Scientist: The target is a bacterial NUDIX domain-containing protein: MRSKIHQAITAISPLDKAEQEHTRFALDWIESGSEIFRMAKPSTPETHLVSYFVIASPDMSQILLVDHKKTELWLPPGGHVDPGEDPHETVRREAKEELGIEAEFFFDKPLLLTVTQTVGNVAKHTDVSLWYLLKCDPSLSFDYDINEFNQIRWFSIDEIPFEKSDPHMKRFLQKMSHEKNLMVDSIIEAVKWI

The starting minibinder is: LSRKPKGKASPEDFRLMDRIEKSFDELFERLLKKYGGPRREEVKRFQAEADEIFDDFKDGMIDFEEAFRKTMRLARRIRKFQ

In silico complex, binder last:
Amino acid sequence: MRSKIHQAITAISPLDKAEQEHTRFALDWIESGSEIFRMAKPSTPETHLVSYFVIASPDMSQILLVDHKKTELWLPPGGHVDPGEDPHETVRREAKEELGIEAEFFFDKPLLLTVTQTVGNVAKHTDVSLWYLLKCDPSLSFDYDINEFNQIRWFSIDEIPFEKSDPHMKRFLQKMSHEKNLMVDSIIEAVKWI
Amino acid sequence: LSRKPKGKASPEDFRLMDRIEKSFDELFERLLKKYGGPRREEVKRFQAEADEIFDDFKDGMIDFEEAFRKTMRLARRIRKFQ
């Protein structure tokens, strides 16, 4: 499992030096042999894997965010990676548990890696988060977890409340566009040298 | 055939697929100059497959991801043909 997660992280194309530093940290951490899964609540070990997912309409014109009761922010859903679990399978499990849907991925790899240190509670910990992109028809009804969320809402890309959402949301949208361009550049390069 | 359309692609998706199409057009121009006889006829069959993929995408029969996968598989087959 460690090797598969290492490969998933190396498949992410960083946009800037800050993202390169997060990628370097995560790869060094995995290569060190450290425990990477949360083994005990709330935060043991101090650094552990998280999976997030952003749900987009098939044309990528809209994204689904959750109105999180605890933070009062519009966030993407997700959760901690279970011991020995593939972060990709964490997304499948959390999508079913939190939204009552079967996950359909735009890409089989995460688009963004973030390393976030928490502050201001009794336990300092570090989330190494892998962000996935899912596809869903906006007309679908969701059976979402009313214990965690006040509501869910589709936002047009132009109407996302960035001040009331995850600080990495703008970067994730840039990764969506960048990933499509990289796919196109890759096939053009492959065809050029046939 | 009674295939159901998947809906309209975004203007960005059309621009991206157009770039891929132009790349295949340049490839087929080179290969049709390079080969004659039965091998040239095989190149024409590959070109017809590519044209079908791009037409299906423009007609909304397949989405961007499906068109991309089909073009990648076609590119691998053409490379192996050479």

All structures and binding outcomes here are predicted rather than measured.

Does the binder mutation Ile78→Asn sacrifice binding strength?

Colleague: No, predicted strength is preserved. Ile78, in the binder's third helix, rests against target Ile194, which the polar asparagine only grazes. Binder Arg30 and Gln82 lose their hydrogen bonds to the target backbone, but new contacts may compensate, including binder Phe46 against Ile194. The starting design remains the parent sequence, which changes only when a mutation improves on it.

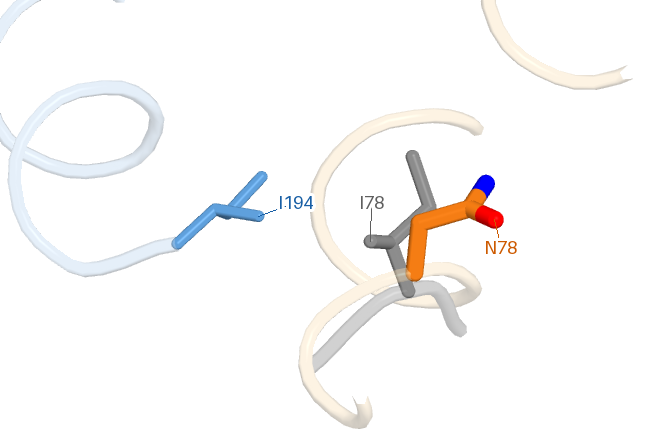
Ile78→Asn beside target Ile194, with the old side chain gray, the new one orange and target residues blue. Each close-up shows one of several predicted models, with close polar atoms joined by dashes; the description keeps to bonds found in a majority of the models.

Scientist: Any binding benefit from Phe68→Met?

Colleague: No predicted benefit, no harm. The ring, also in helix 3, lies against target Met183 and Ile187. Flexible methionine keeps both hydrophobic contacts and reaches target Val184 too, so aromaticity seems unnecessary here.

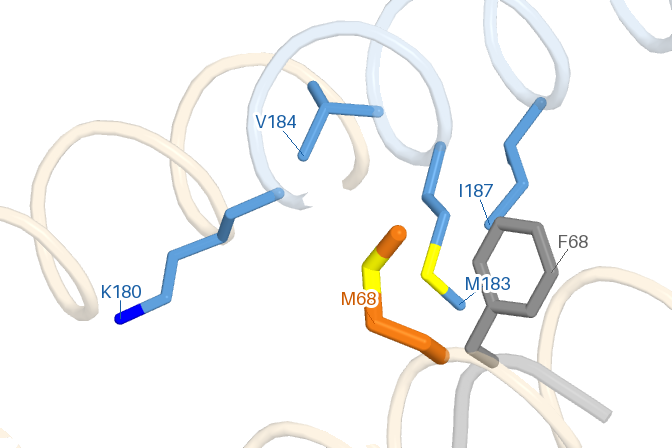
Phe68→Met with target Lys180, Met183, Val184 and Ile187.

Scientist: Your verdict on Ile20→Leu: a help, a hindrance, or neither?

Colleague: Neither, in the prediction. At this helix 1 position, leucine retains target Ile187 but lets go of Val184. Elsewhere, binder Leu16 meets target Asn181 and binder Arg79 meets target Ile194.

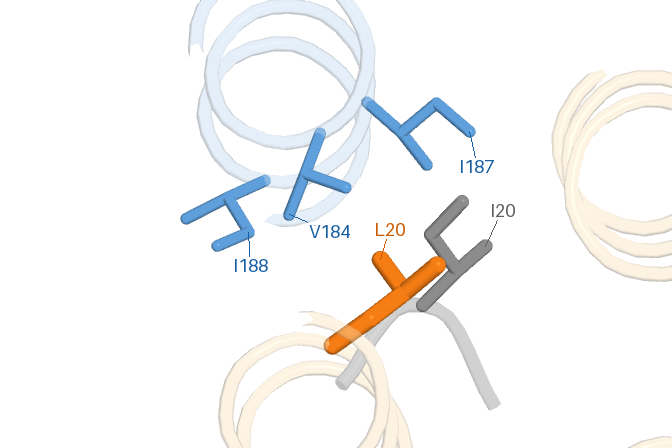
Ile20→Leu with target Val184, Ile187 and Ile188.

Scientist: How does Ser23→Leu alter the interaction?

Colleague: The modelled interaction is diminished, so serine stays. Ser23, in helix 1, sits against target Ile188, and leucine adds target Val191. However, binder Arg19 loses its salt bridge to target Asp185 and its contact with Ile188, while binder Arg30 loses its hydrogen bond to the backbone of target Lys192. The larger side chain may unsettle its neighbours, costing more than the added packing returns.

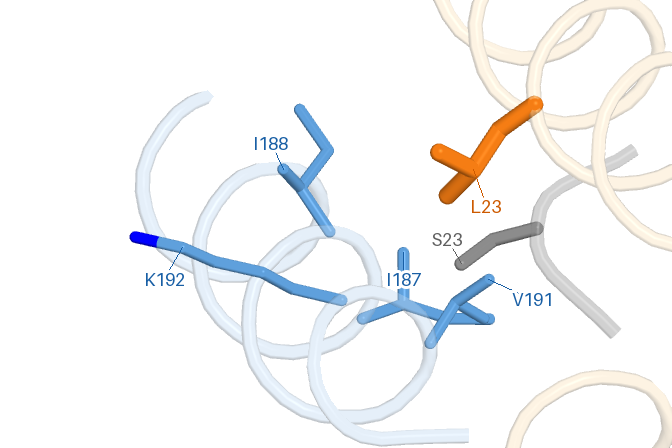
Ser23→Leu with target Ile187, Ile188, Val191 and Lys192.

Scientist: Characterise the effect of Ala75→Ser.

Colleague: Neutral: predicted binding is unaltered. Both small residues only skim target Val191 and Ile194 from helix 3, so the added hydroxyl probably has little to gain or disrupt.

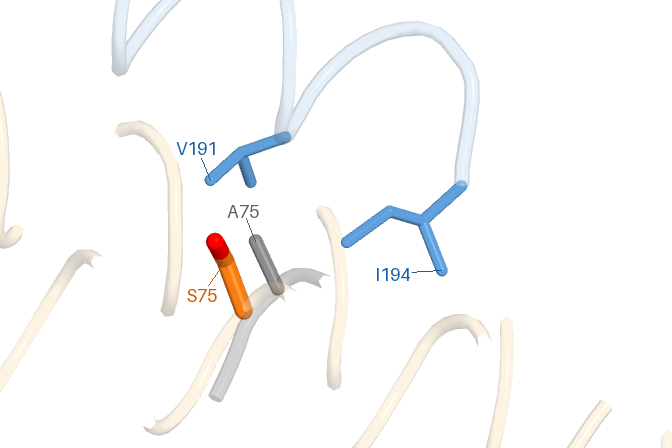
Ala75→Ser with target Val191 and Ile194.

Scientist: Does Gln82→Tyr sacrifice binding strength?

Colleague: No, computed strength holds. Glutamine, the binder's last residue, leans on target Ile194 and hydrogen-bonds to its backbone. Tyrosine loses the bond and most of the contact, suggesting that neither contributes much.

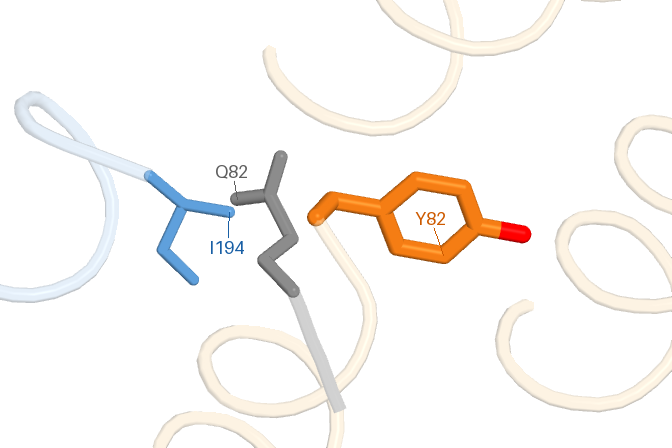
Gln82→Tyr beside target Ile194.

Scientist: Any benefit from Lys8→Asn?

Colleague: None is predicted, and no harm either. This loop lysine only brushes target Asp59, without a salt bridge that removing its charge would break. Asparagine is similarly peripheral, near target Asp59 and Ser61.

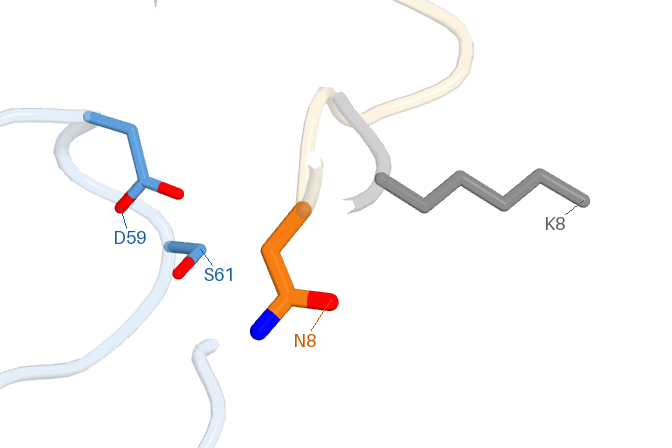
Lys8→Asn near target Asp59 and Ser61, with the old binder laid onto the new pose.

Scientist: Is Leu16→Met a help, a hindrance, or neither?

Colleague: Neither, as modelled. Both residues reach from helix 1 to target Lys180 and Val184. They are hydrophobic and similar in size, so either can plausibly cover the valine and the lysine's hydrocarbon stem.

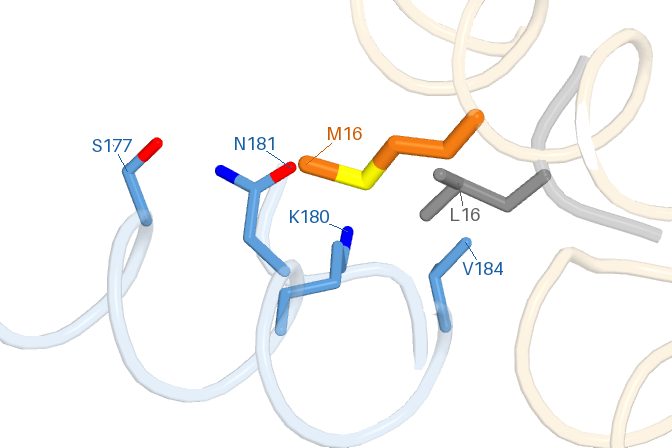
Leu16→Met with target Ser177, Lys180, Asn181 and Val184.

Scientist: State how Gln82→Ala alters the interaction.

Colleague: It leaves the predicted interaction about as strong. Alanine cannot make glutamine's side-chain hydrogen bond and scarcely reaches target Ile194, though binder Arg79 now contacts that residue.

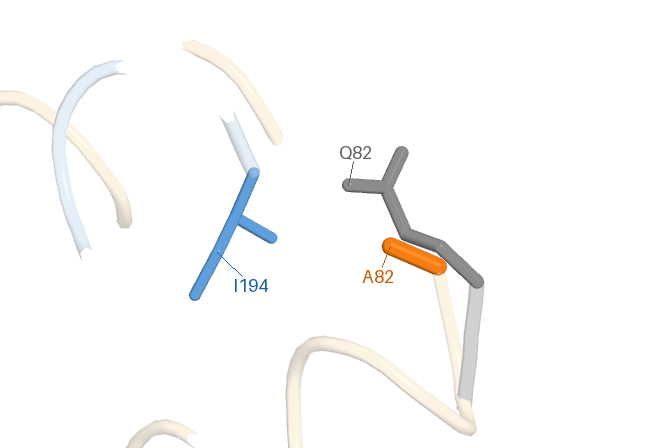
Gln82→Ala near target Ile194, with the old binder laid onto the new pose.

Scientist: How would you characterise Gln82→Leu?

Colleague: Neutral for expected binding. Leucine also gives up the hydrogen bond and makes only glancing contact with target Ile194. With aromatic, small and aliphatic replacements all tolerated, this terminus seems to bear little load.

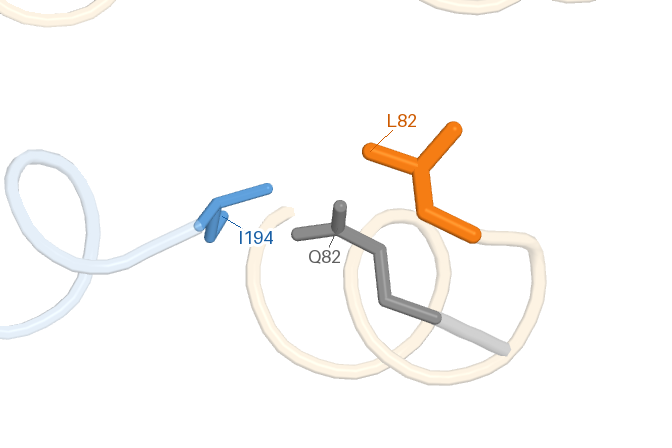
Gln82→Leu beside target Ile194.

Scientist: Does Glu65→Ile sacrifice binding strength?

Colleague: No, predicted strength improves. Glu65, in helix 3, forms a salt bridge with target Lys135. Isoleucine instead nestles among target Met60, Phe106 and Met183, and binder Phe24 gains contact with target Ile187. Covering that hydrophobic patch is probably worth more than a charge pair that competes with water. This design becomes the parent sequence.

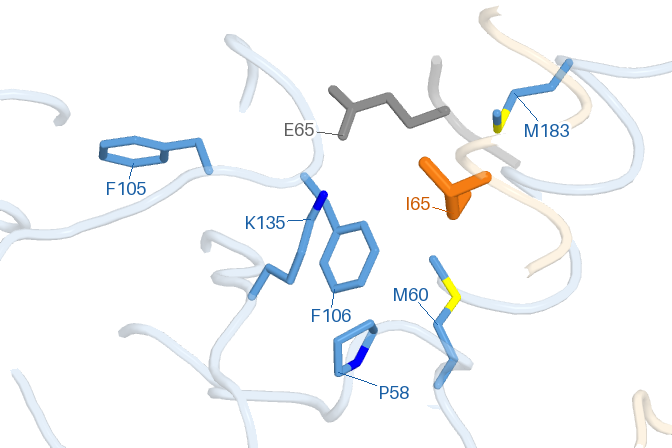
Glu65→Ile with target Pro58, Met60, Phe105, Phe106, Lys135 and Met183.

Scientist: Any binding benefit from Ser23→Val?

Colleague: No computed benefit, no harm. Like leucine, valine adds target Val191 to serine's contact with Ile188, and binder Arg30 loses a backbone hydrogen bond, here to Val191. But binder Arg19 loses nothing, which may explain why the shorter side chain is tolerated, although the parent sequence also differs.

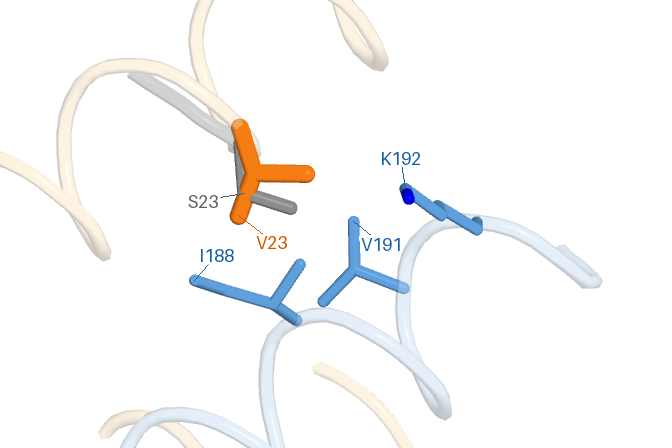
Ser23→Val with target Ile188, Val191 and Lys192.

Scientist: Your verdict on Phe68→Ala: a help, a hindrance, or neither?

Colleague: A predicted help. Alanine keeps target Met183 but gives up Ile187. Meanwhile, binder Arg69 hydrogen-bonds to the backbone of target Phe106, and binder Met72 gains target Ser186 and Ala190. Binder Phe24 loses its Ile187 contact, and binder Arg30 and Gln82 lose hydrogen bonds. Removing bulk may let helix 3 seat better, which the still sizeable methionine, tried in the earlier parent sequence, might not allow. Ala68 is carried forward with Ile65.

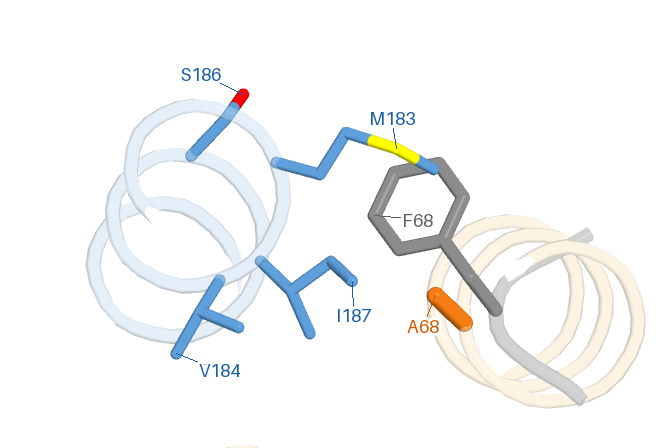
Phe68→Ala with target Met183, Val184, Ser186 and Ile187.

Scientist: How does Met17→Phe alter the interaction?

Colleague: The modelled interaction is essentially unaltered. Although this position lies in helix 1, neither side chain makes a lasting contact with the target.

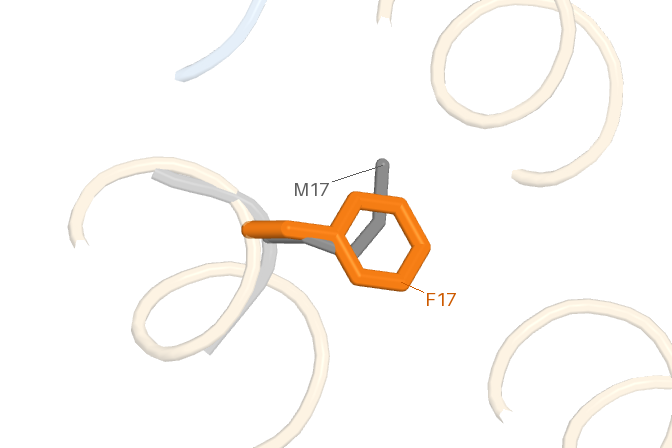
Met17→Phe, with no target residue close enough to be drawn.

Scientist: Characterise the effect of Ile20→Val.

Colleague: Neutral, by prediction. Valine is one carbon smaller but keeps isoleucine's branching and its contacts with target Val184 and Ile187. Binder Leu16 also picks up target Asn181. Isoleucine stays.

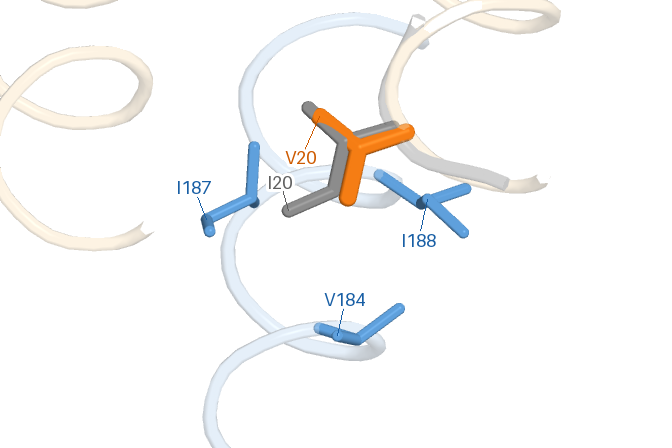
Ile20→Val with target Val184, Ile187 and Ile188.

Scientist: Does Arg30→Ala sacrifice binding strength?

Colleague: No, expected strength is preserved. In this parent sequence, the helix 1 arginine hydrogen-bonds to the backbone of target Ile194. Alanine touches target Trp193 instead, and binder Ile78 parts from Ile194. The arginine's partner shifts between designs, which suggests a loose, dispensable bond.

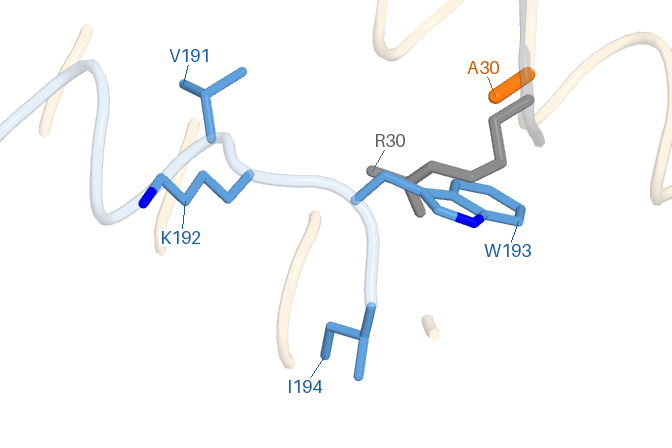
Arg30→Ala with target Val191, Lys192, Trp193 and Ile194.

Scientist: Any binding benefit from Asp63→Tyr?

Colleague: Yes, a large predicted benefit. Asp63, in the loop before helix 3, pairs with target Lys135 in the starting design, but by now merely grazes target Pro58. Tyrosine lies against both Pro58 and its neighbour Asp59. Aromatic rings suit proline, and removing a negative charge near that aspartate may help too. Binder Glu12 also gains a salt bridge to target Lys180, and binder Gln82 regains its bond to target Ile194. This design becomes the parent sequence.

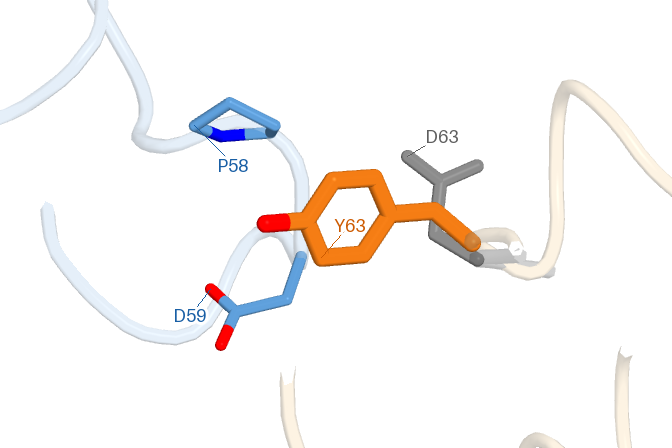
Asp63→Tyr with target Pro58 and Asp59.

Scientist: In this parent sequence, is Ile20→Val a help, a hindrance, or neither?

Colleague: Neither, really, as predicted. Valine again keeps target Val184 and Ile187. Binder Leu16 gains target Asn181, while binder Gln82 loses its hydrogen bond. The mutation is not carried forward.

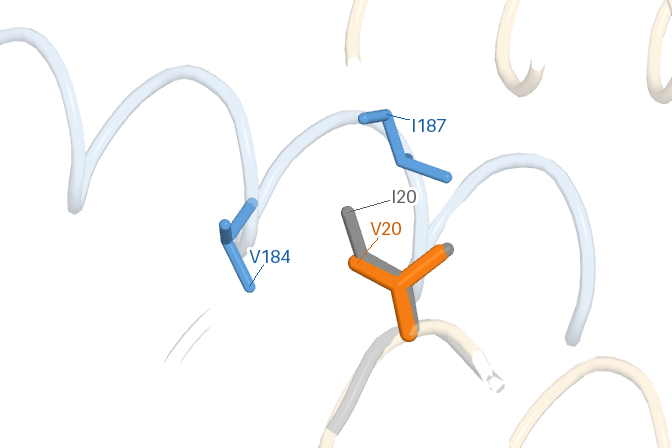
Ile20→Val with target Val184 and Ile187.

Scientist: Which design ranks best overall?

Colleague: Asp63→Tyr + Glu65→Ile + Phe68→Ala, which has a confidently modelled interface and is predicted to bind far better than the start: LSRKPKGKASPEDFRLMDRIEKSFDELFERLLKKYGGPRREEVKRFQAEADEIFDDFKDGMIYFIEAARKTMRLARRIRKFQ

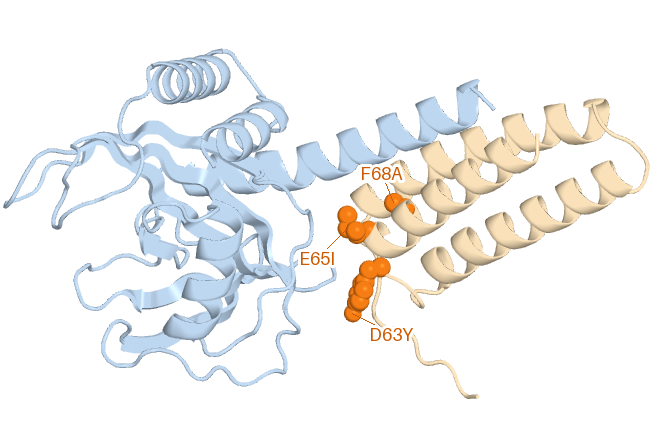
The final complex, with the target pale blue, the binder pale orange and binder Tyr63, Ile65 and Ala68 as orange spheres.

Scientist: What does this target want from a binder?

Colleague: The predictions favour hydrophobic cover along the target helix bearing Val184, Ile187 and Val191, supplied by binder Leu16, Ile20, Phe24, Leu27, Phe64 and Met72. Similar hydrophobic residues are tolerated at binder positions 16 and 20. Salt bridges flank this strip, from binder Glu12 and Asp13 to target Lys180, and from binder Arg19 to target Asp185.

The predicted gains cluster around the start of binder helix 3: tyrosine at 63 against target Pro58 and Asp59, isoleucine at 65 against target Met60, Phe106, Phe107 and Met183, and a small residue at 68, apparently so that its neighbours can engage.

They argue against acidic residues at binder positions 63 and 65, bulk at 68, and leucine at 23, where serine or valine fits. The mutations tried at binder positions 8, 17, 30, 75, 78 and 82 make little computed difference.